Substitutions in an antibody Fv directed at the phosphocarrier protein HPr

The target is the phosphocarrier protein HPr from Bacillota: MVEFTTTVGFEEGLHARPAAELVKVCQKALADIKIIKDDLEVNPKSILGILTLGAAHGDKIRILVNGSDENDVAKNLKAFFNK

The starting Fv, with its heavy chain (HC) and light chain (LC) each numbered sequentially: VH: QVQLPESGPRLVKPSETLSLTCSVSGELNSPDHDKWTWIRQHPGKGLEWIGNINKSGKAKYSPSLKTRLTISIDTSKNQFYLRLNSATAADTAVYYCARRALFILDEDDPVFIMDVWGQGTTVTVSS VL: DIVMTQSPLSLPVTPGEPASISCRSSQSDEYDYLSLLLDWYLQKPGQSPQLLIYLLSKRASGVPDRFSGSGSGTYFTLKISRVEAEDVGVYYCMQFFGYLLTFGQGTKVEIK

Folding the sequences together gives this model.
């Protein structure tokens, strides 16, 4: 299992285009993924999960990746949030 | 059943600070993701979200009020607070506190719902 | 910021007849995700607001099936198939975007 923390750098937060892109990145993964903000844990393979998370610009989130491709998925997610 | 009585002065002079308290019946022993919320209702107008705070003290504010607004929480007293500096007549409203809580739907989809509201307290800003 | 505009602002109704309230958001997105984050509240006379509809079309616990919500894009509708006297009050739409909650200005439903 890979765990890391990142900051939401998108001006619109995890909404609209960033949310749609995040869903696509997560849905390609074989691994299970969880995103955590303020003890709220969501499945980012679900658009409703991402939107309900309500992560805004500057929010810190914790990401957990567990599965056979966990290292590649974590690398892709780190790159996604560093855009 | 959780209850959320609001309290504070009903009359505030212009330029002074509007301060309100929401008392939560029972303990604020809730999930950190619950949003303890302030909403106001202007005379003859609709509802306006002011802001919210979680149990850990992380607050979010309406952009229109952000520069004058502080929301805080004291879990030992089961209370959260609204402070709005530099009050004007435009701040005259009924102020509600509410709980925005998380519910889990089918397939583990989460949704926030404002399931508990206070009964509201009227604050008038007038000289 | 998002502005939610309701129409009509005042809706006199006759018991037993249908009623319809519209809500329009100033904000849309390419993916139409904002339409999922639409709630309806009712504030009965002398009471605090209460949830009617969440996630665009889902009825809250205890809400009769005469209430239905629908919409897409920037246009949303609350319908009451047969108005009852207990349905009087002010109806608000609300949209959630990021951490922001934005209400419509309200539609006052009253018996004519």
């Amino acid at each position: 299992m890979v765990e890391f923390t990142t900051t939401v750098g998108f001006e619109e937060g995890l909404h609209a285009r960033p949310a749609a892109e995040l869903v696509k990145v997560c849905q390609k993964a074989l691994a299970d993924i969880k995103i955590i903000k303020d003890d709220l844990e969501v499945n980012p393979k679900s658009i409703l999960g991402i939107l309900t998370l309500g992560a805004a610009h500057g929010d810190k989130i914790r990401i957990l990746v567990n599965g056979s491709d966990e290292n590649d998925v974590a690398k892709n997610l780190k790159a996604f949030f560093n855009k | 059943q959780v209850q959320l009585p609001e309290s504070g002065p009903r009359l505030v002079k212009p330029s002074e600070t509007l301060s309100l308290t929401c008392s939560v019946s029972g303990e604020l022993n809730s999930p950190d993701h619950d949003k303890w919320t302030w909403i106001r209702q202007h005379p003859g107008k609709g509802l306006e979200w002011i802001g919210n705070i979680n149990k850990s003290g992380k607050a979010k504010y309406s952009p229109s009020l952000k520069t004058r607004l502080t929301i805080s929480i004291d879990t030992s007293k089961n209370q959260f607070y609204l402070r709005l500096n530099s009050a004007t007549a435009a701040d005259t409203a009924v102020y509600y506190c509410a709980r925005r809580a998380l519910f889990i739907l089918d397939e583990d989809d989460p949704v926030f719902i404002m399931d508990v509201w206070g009964q509201g307290t009227t604050v008038t800003v007038s000289s | 910021d998002i502005v939610m505009t309701q129409s009509p602002l005042s809706l006199p109704v006759t018991p037993g007849e249908p009623a319809s309230i519209s809500c329009r958001s100033s904000q849309s997105d390419e993916y139409d995700y904002l339409s999922l984050l639409l709630d309806w509240y009712l504030q009965k006379p002398g009471q605090s607001p209460q949830l009617l509809i969440y996630l665009l079309s889902k009825r809250a616990s205890g809400v009769p099936d005469r209430f239905s919500g629908s919409g897409s894009g920037t246009y949303f509708t609350l319908k009451i198939s047969r108005v009852e006297a207990e349905d009087v009050g002010v109806y608000y739409c609300m949209q959630f975007f990021g951490y922001l909650l934005t209400f419509g200005q309200g539609t006052k439903v009253e018996i004519k």

All structures and binding outcomes described here are computed predictions, and none has been measured.

1. Swapped into the starting design, which is the first parent, HC F112L + LC E30D leaves predicted binding essentially unchanged. HC Phe112, in CDR-H3, rests against Leu40 and Thr52 of HPr, whereas the smaller leucine only grazes Thr52. LC Glu30, in CDR-L1, forms a salt bridge with HPr Arg17 that the shorter aspartate does not maintain. Elsewhere, HC Lys35 pairs with HPr Asp38, HC Pro110 trades contact with HPr Gly49 for Leu40, and LC Tyr33 hydrogen-bonds to the backbone of HPr Ala16. These gains may offset the losses, or the lost contacts may be worth little. The parent is retained.

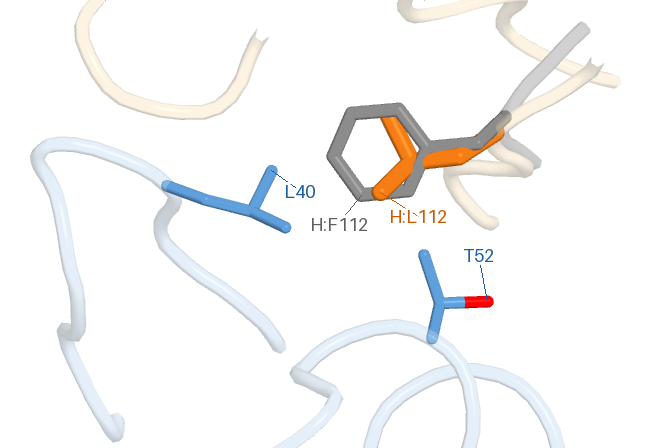
HC F112L beside HPr Leu40 and Thr52, with the old side chain in gray, the new one in orange and target residues in blue. The close-ups each come from a single predicted structure, whose polar contacts are dashed; the text follows the consensus of the predictions, so the two can differ.

2. Applied to the same parent, LC E30G is predicted to be neutral for binding HPr. Glycine removes the side chain altogether, and the salt bridge to HPr Arg17 goes with it. Exposed ion pairs often contribute little because water solvates both partners well, which may be the case here. The parent keeps its glutamate.

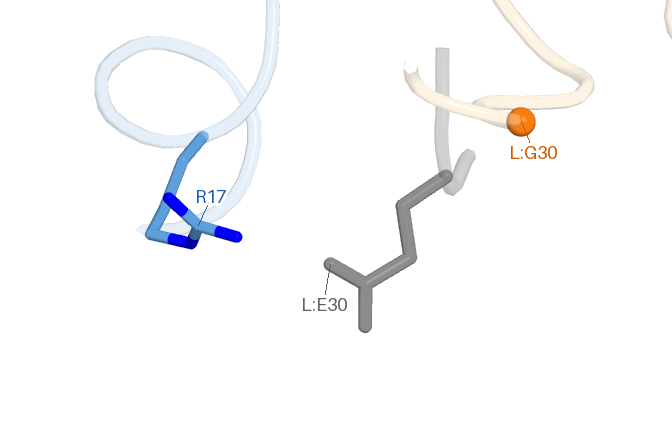
LC E30G beside HPr Arg17.

3. For LC Y33S, the computed consequence for complex formation is negligible. The tyrosine, in CDR-L1, lies across Ala20, Ile47 and Leu51, a nonpolar patch on the helices of HPr, and serine reaches only Ile47. The mutant also loses the contact of HC Pro110 with HPr Gly49 and the salt bridge of LC Glu30 with HPr Arg17. The contacts do not explain why so much can be given up without apparent cost. The substitution is not kept.

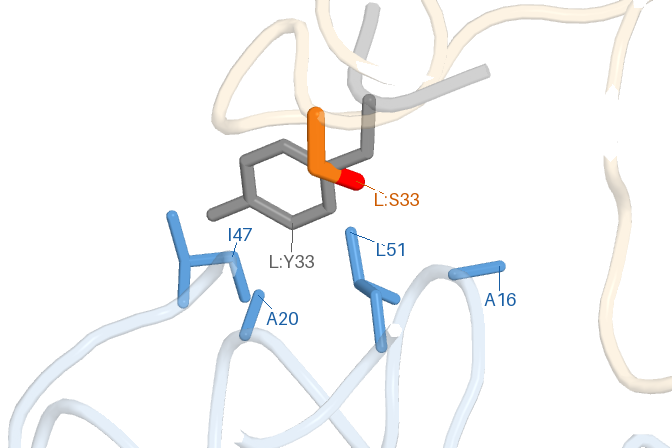
LC Y33S with HPr Ala16, Ala20, Ile47 and Leu51.

4. In this binder, LC Y33D does not appreciably alter predicted binding. Like serine, aspartate retains only HPr Ile47 among the tyrosine's partners, and HC Pro110 again leaves HPr Gly49. A carboxylate is ordinarily a poor match for a nonpolar patch, but the neighboring LC Leu34 now settles against HPr Ala16 and Leu51 and may cover part of the vacated surface. Since serine is tolerated without that adjustment, the simpler inference is that the ring is dispensable in this parent, which stays as it is.

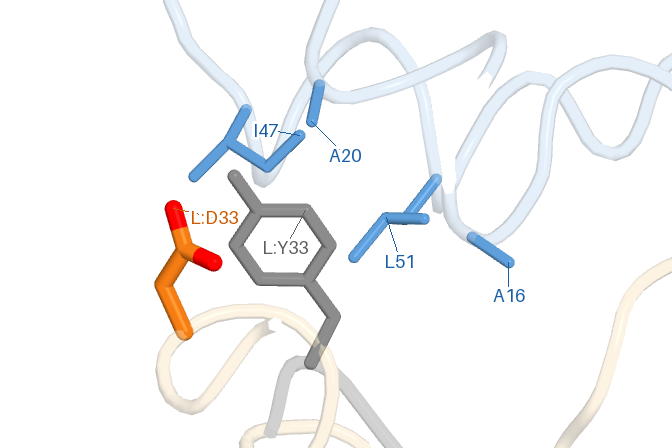
LC Y33D with HPr Ala16, Ala20, Ile47 and Leu51.

5. Judged against the parent, LC E30D alone confers no real change in modelled binding. Aspartate keeps the negative charge but is one methylene shorter, and it finds no lasting partner in place of the salt bridge to HPr Arg17. LC Tyr33 also slips off HPr Ala20. Together with the glycine mutant, this suggests that the ion pair adds little. The parent is unchanged.

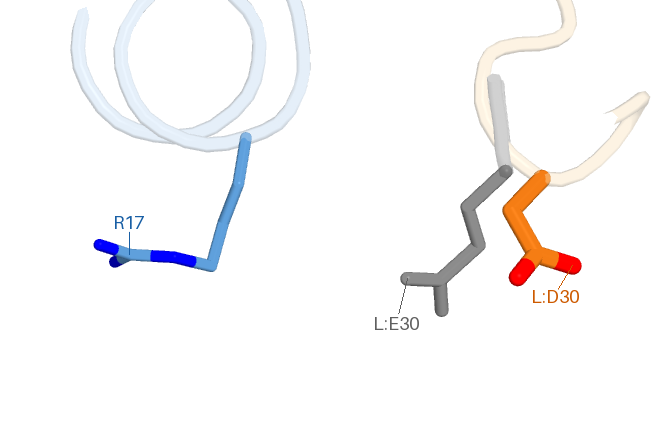
LC E30D beside HPr Arg17.

6. Introduced into the parent, HC F112Q has little effect on predicted binding. The phenylalanine ring spans Leu40, on a strand of HPr, and Thr52, on a helix, while the polar glutamine holds on to Thr52 only. Neither this mutant nor the earlier one bearing leucine suffers for losing that ring, so its contact with HPr Leu40 appears to be a minor one. Phenylalanine stays.

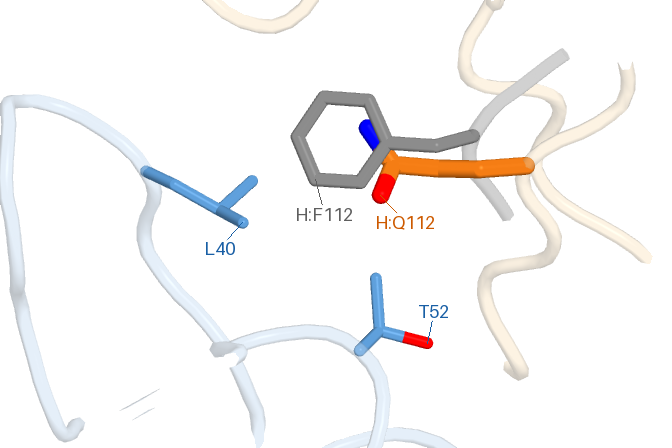
HC F112Q beside HPr Leu40 and Thr52.

7. Applied to this binder, HC P110V is predicted to be beneficial for binding HPr. The proline, in CDR-H3, sits against HPr Gly49 and Thr52 and makes a backbone hydrogen bond to Thr52. Valine preserves both interactions with Thr52 and gives up Gly49, so no added contact accounts for the gain. One possibility is that releasing the backbone from the proline ring lets the loop sit more comfortably, while a compact nonpolar side chain still covers the threonine. This mutant becomes the parent.

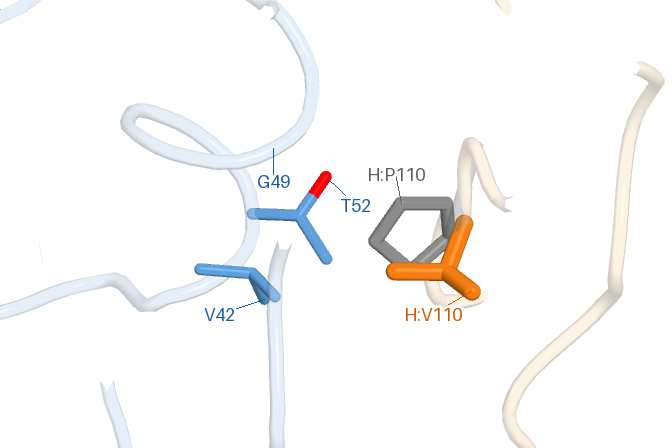
HC P110V with HPr Val42, Gly49 and Thr52.

8. For LC G98L, the computed consequence is a gain in binding. The glycine, in CDR-L3, offers only a backbone hydrogen bond to HPr His15. Leucine exchanges that bond for side-chain packing against His15, Gly54 and Ala56, which belong to two loops of HPr. Glycine and alanine leave room for a larger partner to approach, and burying a leucine there plausibly outweighs the lost hydrogen bond. The substitution joins HC P110V in the parent.

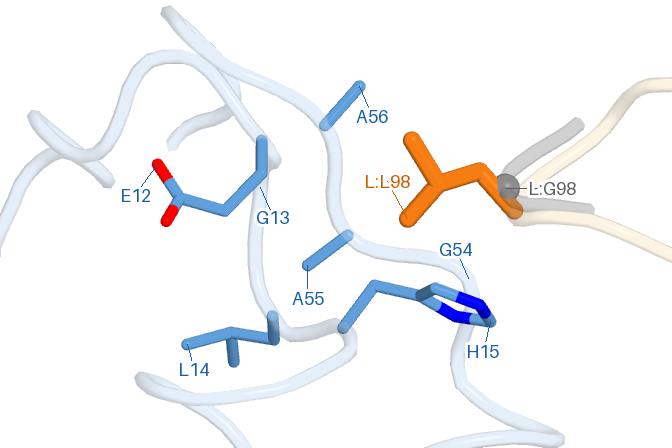
LC G98L among HPr loop residues including His15, Gly54 and Ala56.

9. In this binder, HC V111A + LC Y31E leaves predicted binding about where it was. HC position 111, in CDR-H3, only brushes HPr Thr52 as either valine or alanine. LC Tyr31, in CDR-L1, covers HPr Ala16, Arg17 and Ala20; glutamate keeps the first two, drops Ala20 and adds a hydrogen bond to the backbone of Arg17. HC His33 also picks up contact with HPr Asp39, and LC Tyr33 with HPr Ala19. New contacts may balance the lost aromatic surface, although the effects of the two substitutions cannot be separated. Neither is carried forward.

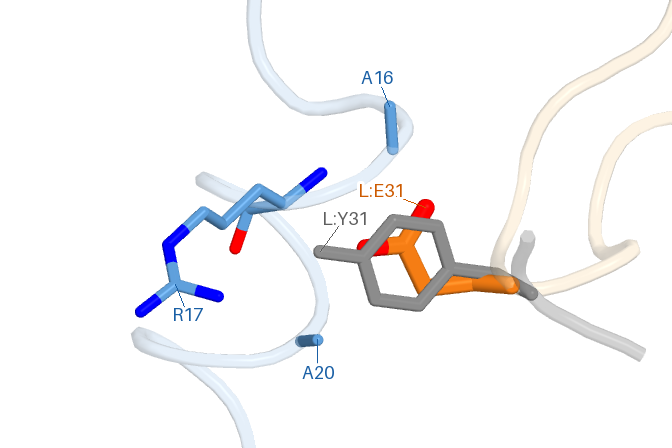
LC Y31E with HPr Ala16, Arg17 and Ala20.

10. Judged against the parent, HC D109L confers diminished binding in the model. The aspartate, in CDR-H3, hydrogen-bonds to HPr Ser46 while lying against HPr Leu48. Leucine is similar in size and keeps the Leu48 contact, but its side chain cannot accept a hydrogen bond. The loss of the bond to Ser46 is therefore the likely cause, and a more hydrophobic partner for Leu48 does not appear to make up for it. The parent keeps HC Asp109.

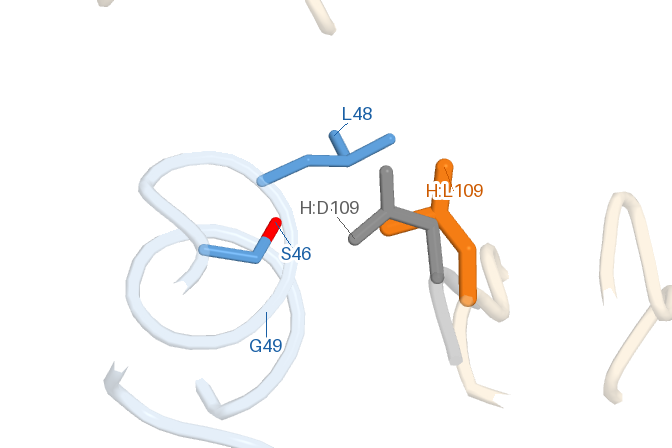
HC D109L with HPr Ser46, Leu48 and Gly49.

11. Swapped into the parent, HC D108R makes little difference to predicted binding. This aspartate, also in CDR-H3, makes only glancing contact with HPr Asn43. The longer arginine forms a salt bridge with HPr Glu41 but brings its positive charge close to HPr Lys34, and LC Leu98 loses contact with HPr Ala56. Attraction and repulsion may roughly cancel on this surface of mixed charge. The substitution is set aside.

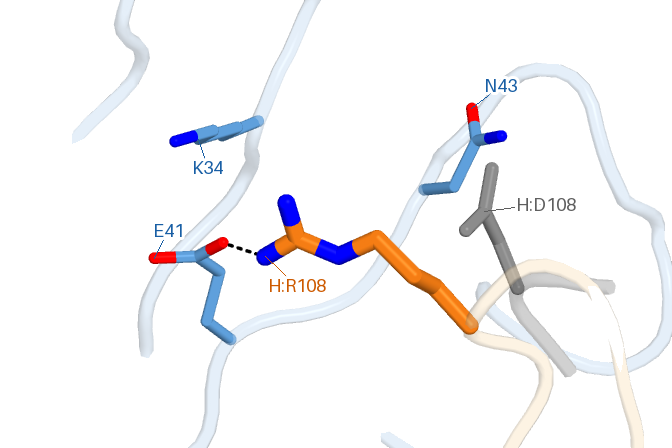
HC D108R with HPr Lys34, Glu41 and Asn43.

12. Applied to this binder, HC H33Y is predicted to be neutral. The histidine, in CDR-H1, leans on HPr Leu40, whereas the bulkier tyrosine has no persistent target contact and the Fv shifts its pose. HC Phe112 leaves Leu40 as well. In return, CDR-H2 engages HPr Asp39, through hydrogen bonds from HC Asn54 and Ser56 and packing by HC Lys55. The mutant seems to exchange one set of contacts for another of similar worth, and the parent stands.

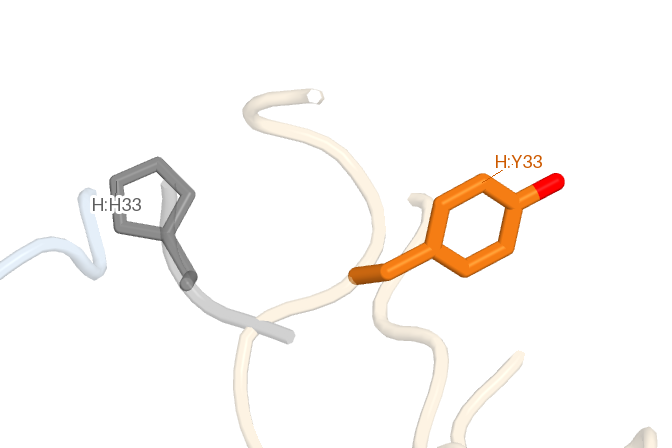
HC H33Y, with the old binder laid onto the new pose and no target residue near enough to be drawn.

13. For LC L34T, the model shows no meaningful difference in complex formation. The leucine, in CDR-L1, lies against HPr His15, and the shorter, more polar threonine makes only light contact with HPr His15, Ala16 and Leu51. The parent also meets His15 through CDR-L3, which may explain why this one contact can be loosened. Leucine is retained.

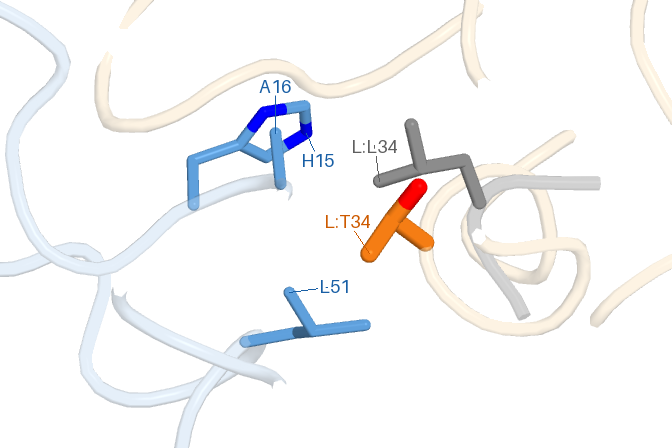
LC L34T with HPr His15, Ala16 and Leu51.

14. In this binder, HC H33K boosts predicted binding. Lysine gives up the histidine's contact with HPr Leu40 and just reaches HPr Asp39, without forming a salt bridge. HC Ser56 gains a hydrogen bond to Asp39, but that bond also appears in the tyrosine mutant, so it is unlikely to be the whole explanation. A flexible, positively charged side chain may suit the acidic loop containing HPr Asp38 and Asp39 better than either ring does. This mutant becomes the parent.

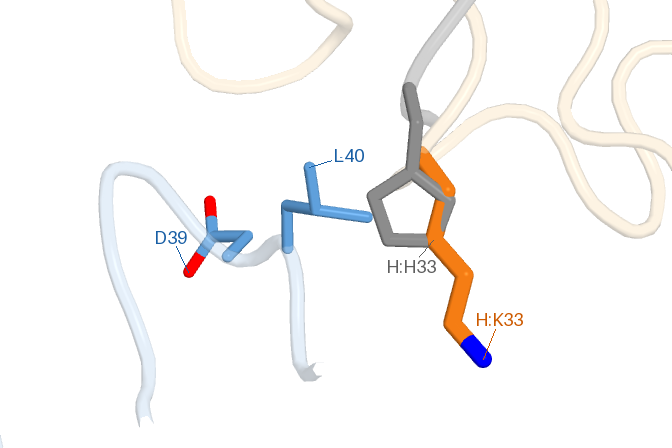
HC H33K beside HPr Asp39 and Leu40.

15. Judged against the parent, HC K58A + LC Y31W confers improved binding in the model. HC Lys58, in CDR-H2, forms salt bridges with HPr Asp38 and Asp59 in the starting design, but in this parent it merely rests against Asp38, as alanine also does. At LC position 31, tryptophan meets the same HPr residues as tyrosine: Ala16, Arg17 and Ala20. The broader indole may cover them more fully, and trimming a lysine that has no ion pair may cost little or even help. Neither substitution is tested alone, so the gain belongs to the pair, and both are kept.

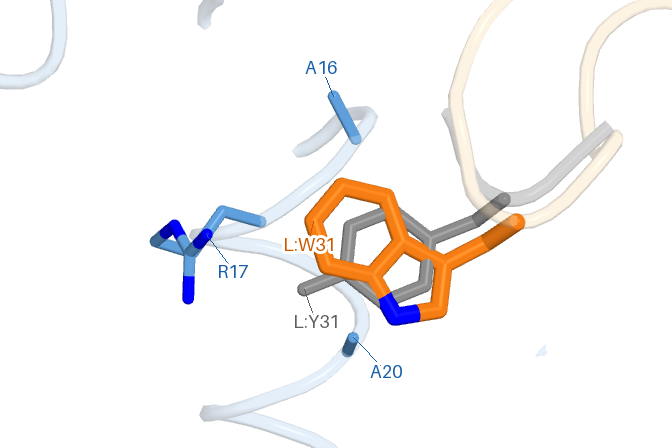
LC Y31W with HPr Ala16, Arg17 and Ala20.

The best design overall carries HC H33K + K58A + P110V and LC Y31W + G98L. It is predicted to bind far better than the starting Fv, and its interface is modelled with confidence.

Its sequence is: VH: QVQLPESGPRLVKPSETLSLTCSVSGELNSPDKDKWTWIRQHPGKGLEWIGNINKSGAAKYSPSLKTRLTISIDTSKNQFYLRLNSATAADTAVYYCARRALFILDEDDVVFIMDVWGQGTTVTVSS VL: DIVMTQSPLSLPVTPGEPASISCRSSQSDEWDYLSLLLDWYLQKPGQSPQLLIYLLSKRASGVPDRFSGSGSGTYFTLKISRVEAEDVGVYYCMQFFLYLLTFGQGTKVEIK

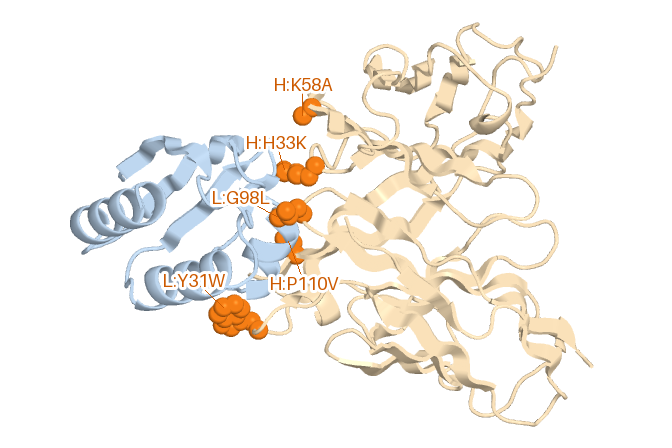
The final complex, with HPr in pale blue, the Fv in pale orange and the side chains that differ from the start as orange spheres.

The predictions favor a binder that covers the helical face of HPr with nonpolar side chains and supplies polar partners at its borders. In CDR-H3, they favor a hydrogen-bond acceptor for HPr Ser46, here HC Asp109, and the compact HC Val110 in place of proline against HPr Thr52. In the light chain, they favor leucine over glycine at position 98, against HPr His15 and Ala56, and LC Trp31 over HPr Ala16, Arg17 and Ala20, the latter supported only in combination with HC Ala58. HC Leu102 on HPr Leu40, and LC Leu37, Leu55 and Phe97 on HPr Leu51, Leu48 and His15 respectively, complete the packing, though their importance is untested.

At the acidic edge of HPr, the preferred design has lysine at HC position 33, hydrogen bonds from HC Asn54 and Ser56 to the Asp38 backbone and Asp39, and a salt bridge from HC Lys60 to Asp59. The model is tolerant of the replacements tried at LC positions 30, 33 and 34 and HC positions 108, 111 and 112, and it gives little reward for the ion pairs with HPr Arg17 or Glu41. The change it argues most clearly against is giving up the hydrogen bond to HPr Ser46 for a purely hydrophobic side chain.